# Antibody variants against a Bacillota XRE family regulator

A tyrosine projecting from a helix, surrounded by aliphatic side chains, lysines and arginines, marks the binding site on this XRE family transcriptional regulator from Bacillota. The binder is an antibody Fv, numbered sequentially along each chain. All complexes are computed models, and the outcomes drawn from them are predictions rather than measurements.

Target sequence: MKAEYKNLYEKFGLNVVYYRKRKKLTQLQLAELADIDRSHISAIELGNVGVSFDVIFKLCEVLDIKPKDLFDFRD

Starting design: VH: QVELVQSGAEVKKPGESLKISCKGSGYNFLYYFLGWVRQAPGKGLEWMGEIFPYVGGAEYSPSFQGQVTISADKSISTAYLQWSSLKASDTAMYYCARYLNFDSTLDYWGQGTLVTVSS VL: DIALTQPASVSGSPGQSITISCTGTSSDGIDIDDVSWYQQHPGKAPKLMIYEASKRASGVSNRFSGSKSGNTASLTISGLQAEDEADYYCSSVDKSTNGGVFGGGTKLTVL

Binder residues are labelled heavy or light, and all others belong to the target. Initially, heavy Y31, F52 and Y54 gather around L14, while heavy V55 lies against Y18 and R74. Salt bridges join heavy E50 to K21, heavy E59 to K24, heavy D103 to R20 and light D34 to R38. Each step modifies the working design, the best so far, and is compared with it. Only improvements carry forward.

## Step 1: N to W at heavy position 101, D to E at light position 34

The modelled interface improves, and both mutations enter the working design. In CDR-H3, heavy N101 only grazes Q27, whereas tryptophan rests against V17, E45 and L46, hydrogen bonds to E45, and bonds through its backbone to R20 and K21. In CDR-L1, light E34 gives up the R38 salt bridge and contacts T26.

The pose shifts: heavy F33 and F52 reach Y18, heavy E50 switches from K21 to K24, heavy F33 leaves V17 and heavy F102 leaves L14. Covering nonpolar surface with the large indole plausibly helps, although neither mutation is tested alone.

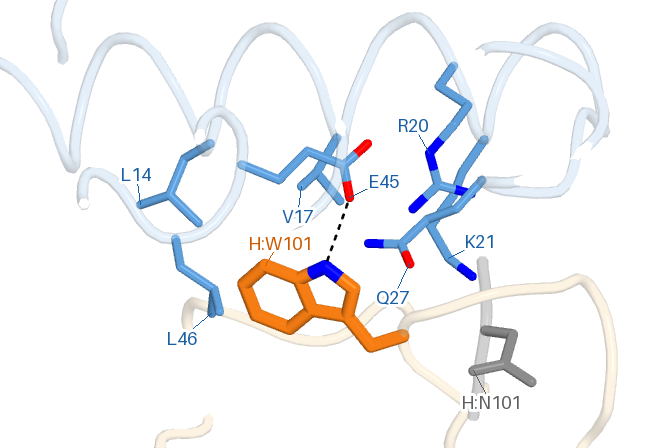
N to W at heavy position 101 near V17, E45 and L46, with the old binder laid onto the new pose (old side chain gray, new orange, target residues blue). Here and below, any dashes link polar atoms that lie close in one sampled model; the discussion ignores those that don't recur across predictions.

## Step 2: F to I at heavy position 52, G to L at light position 99

This pair is predicted to be very harmful and is dropped. Heavy F52 in CDR-H2 lies against L14 and Y18, while light G99 in CDR-L3 just brushes K24. The variant cannot be placed reliably, so lost aromatic contact and crowding by leucine are only possible explanations.

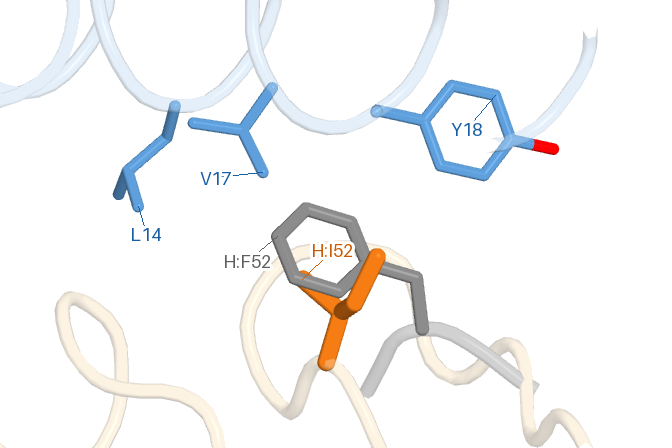
F to I at heavy position 52, beside L14, V17 and Y18.

## Step 3: V to D at heavy position 55, W to L at heavy position 101

The calculation strongly disfavors these mutations. Heavy V55 in CDR-H2 contacts Y18 and R74, and heavy W101 covers V17, E45 and L46. Their replacements yield no dependable complex. Leucine may underfill the tryptophan's place, or aspartate may be costly to desolvate.

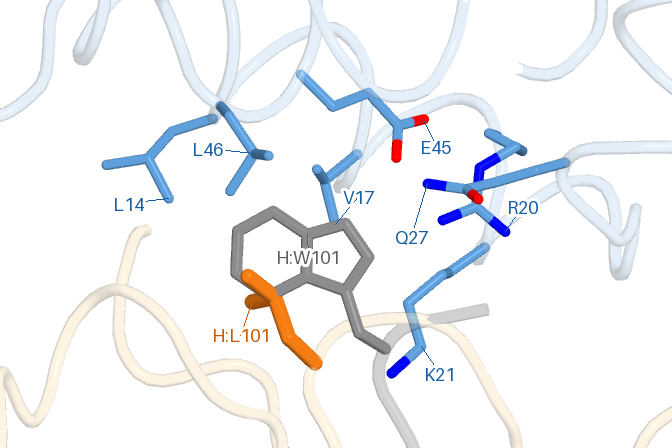
W to L at heavy position 101, near V17, E45 and L46.

## Step 4: F to W at heavy position 52, G to F at heavy position 57

Enlarging both CDR-H2 residues is expected to reduce affinity sharply. Heavy F52 already meets L14 and Y18, and heavy G57 sits at the edge of Y18. The new arrangement is uncertain, but two bulkier residues may exceed the room around that tyrosine.

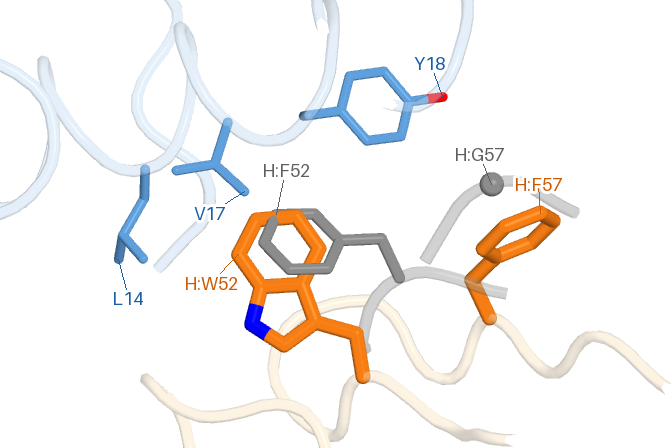
F to W at heavy position 52 and G to F at heavy position 57, with L14 and Y18.

## Step 5: F to Y at heavy position 33, F to W at heavy position 52

These aromatic exchanges are predicted to be highly deleterious. Heavy F33 in CDR-H1 contacts K21 and shares Y18 with heavy F52. No trustworthy pose emerges afterwards, which suggests that aromatic character alone is insufficient in at least one of these positions.

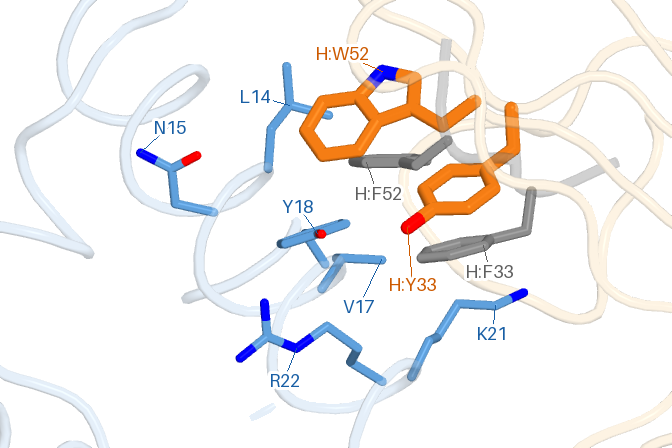
F to Y at heavy position 33 and F to W at heavy position 52, with L14, Y18 and K21.

## Step 6: V to F at heavy position 55, N to Q at light position 98

The modelled interface deteriorates severely. Beforehand, heavy V55 touches Y18 and R74, while light N98 in CDR-L3 touches K23 and bonds through its backbone to K24. Either larger side chain could disturb this fit, but the variant's contacts remain unresolved.

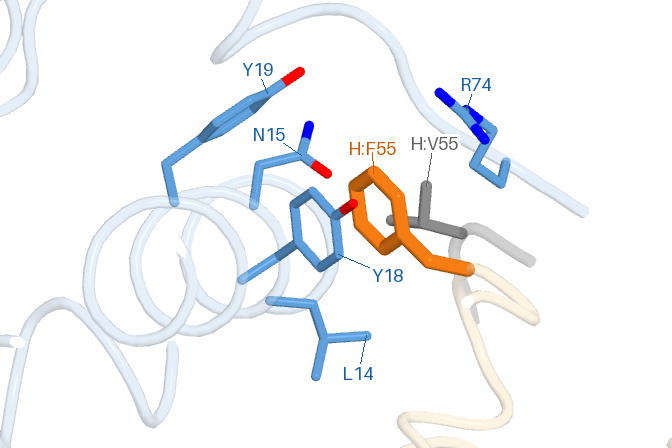
V to F at heavy position 55, near N15, Y18 and R74.

## Step 7: F to L at heavy position 52, S to G at heavy position 104

This combination is heavily disfavored by the calculation. Leucine removes the ring facing L14 and Y18, and glycine replaces a CDR-H3 serine that scarcely reaches K24. Without a credible model, poorer packing cannot be distinguished from added loop flexibility.

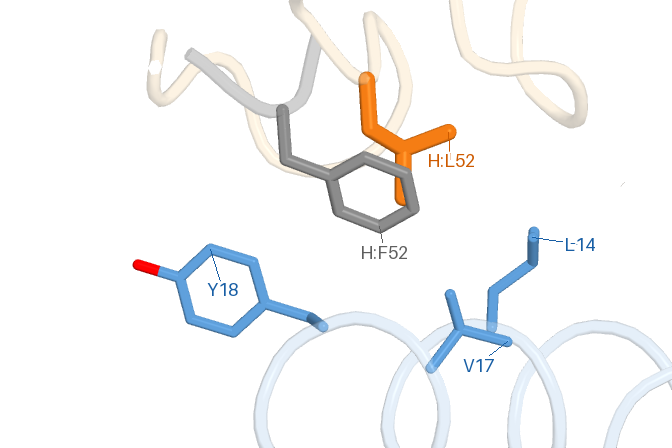
F to L at heavy position 52, beside L14, V17 and Y18.

## Step 8: F to K at heavy position 52

Lysine alone is predicted to be very harmful, leaving the working design as it stands after step 1. The contacts of heavy F52 with L14 and Y18 give way to an uncertain pose. A flexible, positive side chain probably suits neither this nonpolar patch nor its basic surroundings.

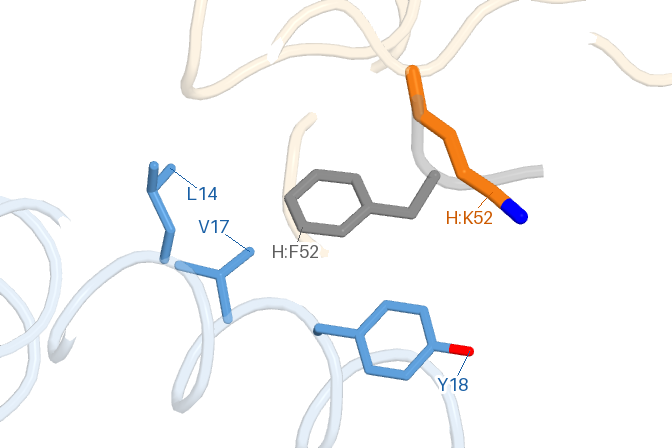
F to K at heavy position 52, with L14, V17 and Y18.

## Step 9: V to N at heavy position 55

Asparagine is expected to enhance affinity greatly and joins the working design. Heavy N55 keeps valine's contacts with Y18 and R74 and adds a hydrogen bond from its backbone to R74. Asparagine tolerates turn conformations that beta-branched valine resists, which may let CDR-H2 settle into a better bonding geometry.

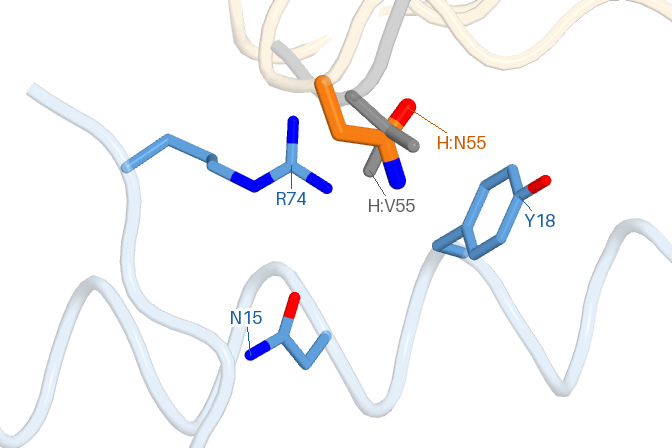
V to N at heavy position 55, near N15, Y18 and R74.

## Step 10: F to L at heavy position 33, F to W at heavy position 52

The calculation strongly disfavors this pair, and it is set aside. The two phenylalanines together cover L14, V17, Y18 and K21, whereas the variant has no well-defined placement. Shrinking one side chain apparently fails to compensate for enlarging the other.

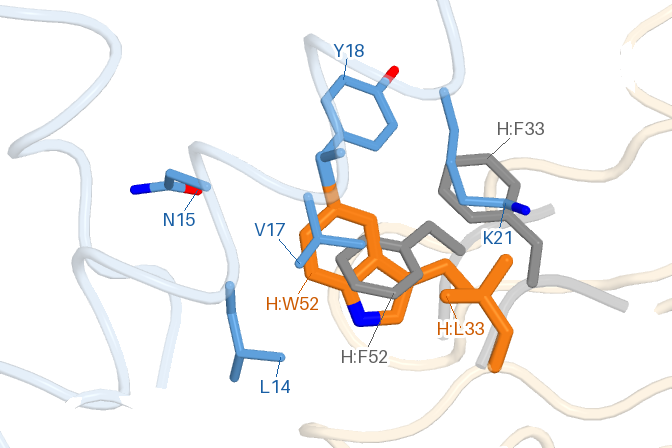
F to L at heavy position 33 and F to W at heavy position 52, with L14, Y18 and K21.

## Step 11: F to D at heavy position 102

This CDR-H3 mutation is predicted to be highly deleterious and is not retained. Heavy F102 lies against Q27, and their backbones share a hydrogen bond. Aspartate keeps the contact but loses the bond. Heavy L100 and W101 also lose their backbone bonds to K21, and heavy W101 its bond to E45, suggesting a disturbance along the loop.

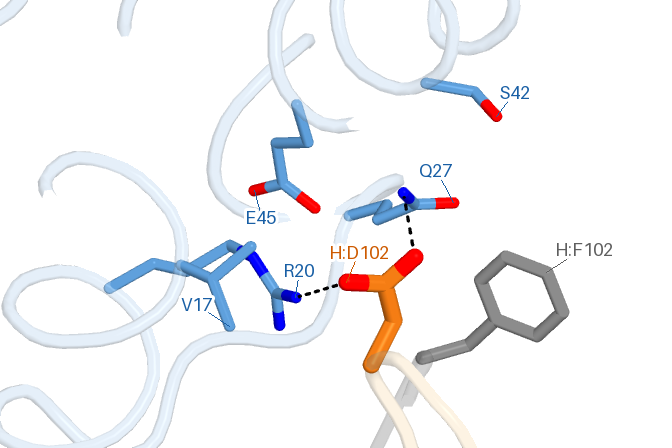
F to D at heavy position 102, near R20, Q27 and E45.

## Step 12: Y to I at heavy position 54, E to S at light position 34

A large reduction in affinity is expected from these mutations. Heavy Y54 in CDR-H2 spans K11, L14 and R74 and hydrogen bonds to the R74 backbone, while light E34 touches T26. The new pose is unreliable. Isoleucine lacks both ring and hydroxyl, a plausible cost, though the serine may contribute.

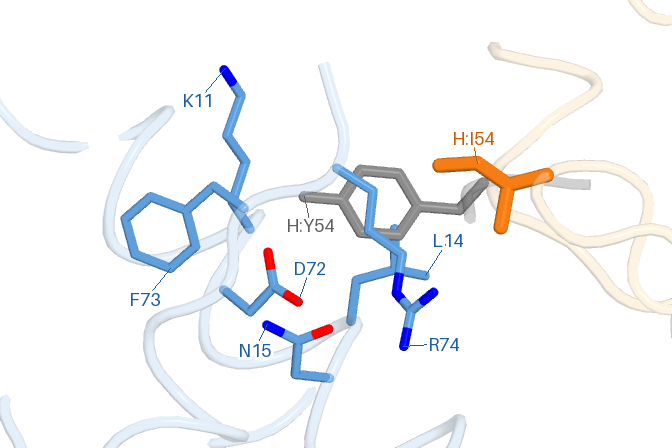
Y to I at heavy position 54, with K11, L14 and R74.

## Step 13: W to N at heavy position 101, D to T at light position 31

With this pair the modelled interface deteriorates sharply. Heavy W101 covers V17, E45 and L46, and light D31 in CDR-L1 hydrogen bonds to Q29, but neither replacement holds a consistent contact. Heavy N55 and L100 lose their backbone bonds to R74 and K21, respectively. Heavy E50 returns from K24 to K21 and heavy F102 meets V17, hinting at a drift toward the starting pose.

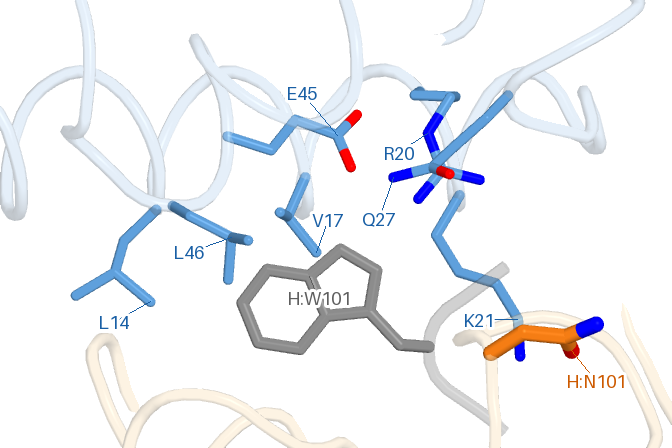
W to N at heavy position 101, near V17, E45 and L46.

## Step 14: L to E at heavy position 100, F to D at heavy position 102

Together these CDR-H3 mutations are predicted to be highly beneficial, and both carry forward. Heavy E100 keeps leucine's backbone bond to K21. Where phenylalanine engages only Q27, heavy D102 forms salt bridges with R20 and R38, bonds through its backbone to R20, and still touches Q27, hydrogen bonding to that residue's backbone.

The same aspartate is strongly disfavored in step 11, so its value depends on heavy position 100. Glutamate may position the loop so that aspartate reaches the arginines, although its own contacts do not show how, and it is never tested alone.

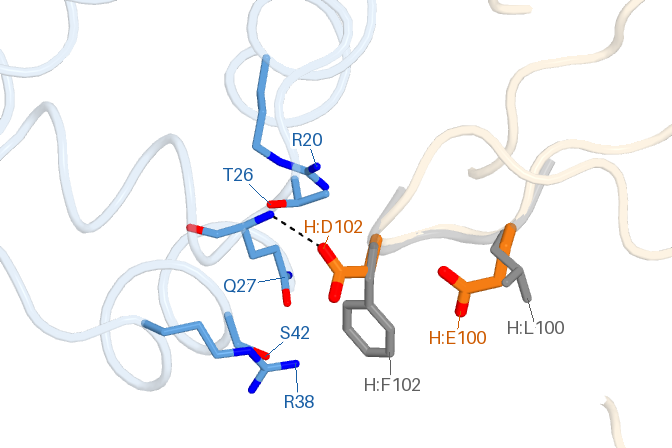
L to E at heavy position 100 and F to D at heavy position 102, with R20, Q27 and R38.

## Step 15: D to S at heavy position 103

Serine is predicted to be neutral, so the working design keeps aspartate. Both residues hydrogen bond to K21 through the CDR-H3 backbone, which probably explains why removing the charge matters little.

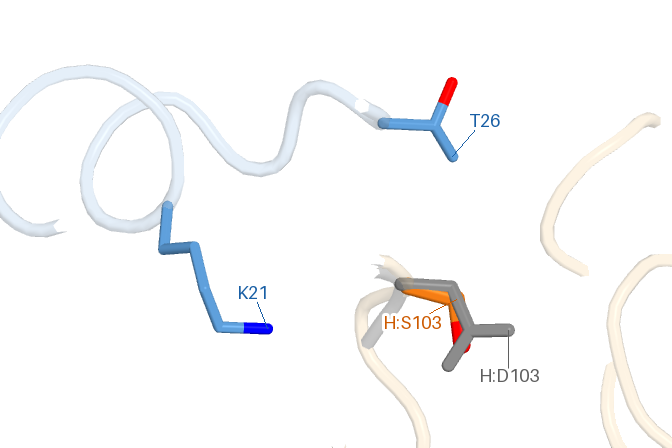
D to S at heavy position 103, beside K21 and T26.

## Step 16: D to E at heavy position 103

The longer acid is predicted to be harmless but offers no advantage and is not adopted. The backbone bond to K21 persists, again suggesting little dependence on the side chain. Light E34 gains a hydrogen bond to Q29 without appreciable effect.

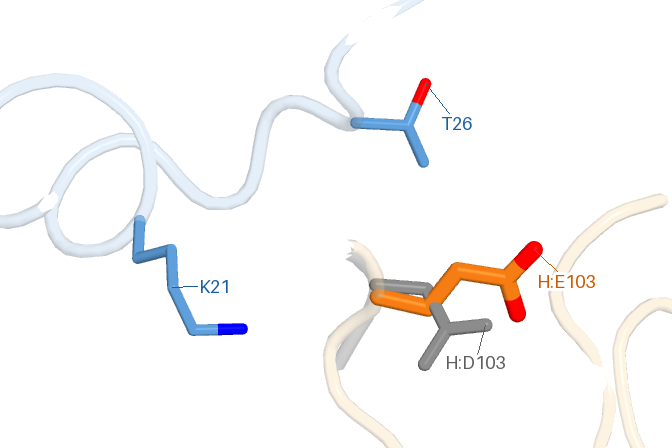
D to E at heavy position 103, beside K21 and T26.

## Step 17: Y to N at heavy position 54, W to L at heavy position 101

Replacing both aromatics is expected to reduce affinity greatly. Heavy N54 retains L14 but loses K11 and R74. Heavy L101 keeps only the backbone bond to R20, abandoning V17, K21, E45 and L46. Contacts also disappear between heavy framework K74 and D75, light D31 and Q29, and light E34 and T26. The smaller side chains seem to loosen the wider interface, though their effects cannot be separated.

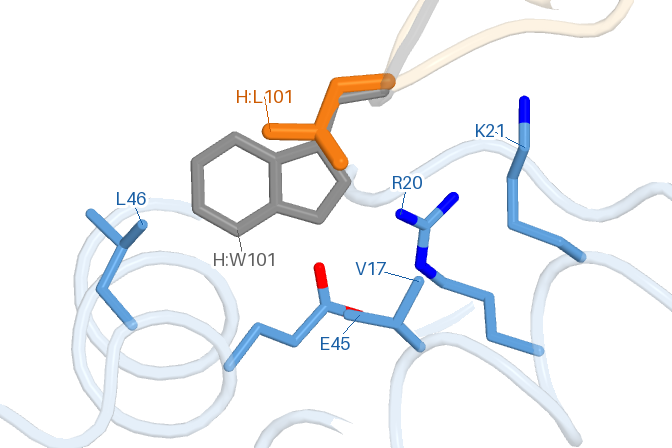
W to L at heavy position 101, with V17, R20, E45 and L46.

## The resulting design

The best design overall is that of step 14, which the calculation strongly favors over the start. It carries heavy N55, E100, W101 and D102 with light E34, and its interface is modelled with confidence.

Final design: VH: QVELVQSGAEVKKPGESLKISCKGSGYNFLYYFLGWVRQAPGKGLEWMGEIFPYNGGAEYSPSFQGQVTISADKSISTAYLQWSSLKASDTAMYYCARYEWDDSTLDYWGQGTLVTVSS VL: DIALTQPASVSGSPGQSITISCTGTSSDGIDIDEVSWYQQHPGKAPKLMIYEASKRASGVSNRFSGSKSGNTASLTISGLQAEDEADYYCSSVDKSTNGGVFGGGTKLTVL

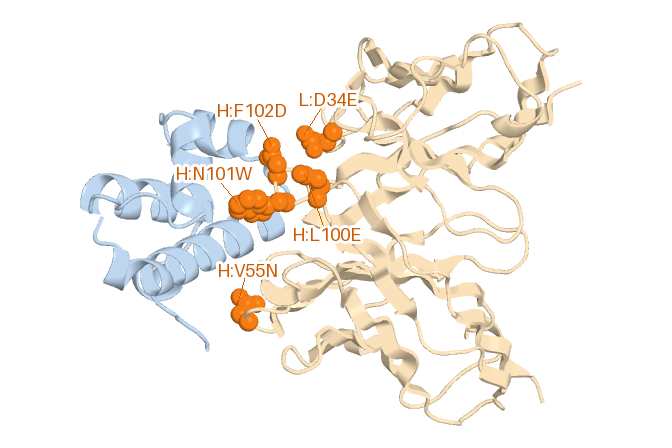
The whole final complex, with the target pale blue, the binder pale orange and side chains that differ from the start as orange spheres.

## What this target wants from a binder

The predictions favor aromatic cover for the helical surface: phenylalanines at heavy positions 33 and 52 around Y18, tyrosine at heavy position 54 between L14 and R74, and tryptophan at heavy position 101 over V17 and L46. Among these, only heavy position 52 is probed by a single mutation. Nearby, asparagine is preferred to valine at heavy position 55, where the backbone bonds to R74.

For R20 and R38, the models favor aspartate at heavy position 102, provided glutamate accompanies it at heavy position 100. Backbone bonds from CDR-H3 hold R20 and K21, and heavy position 103 accepts aspartate, serine or glutamate. Heavy E50 pairs with K24, while light D31, E34, V93 and N98 line the stretch from K23 to Q29.

The calculations argue against lysine at heavy position 52, combinations that resize the interface aromatics or add bulk around Y18, and aspartate at heavy position 102 while leucine remains at heavy position 100.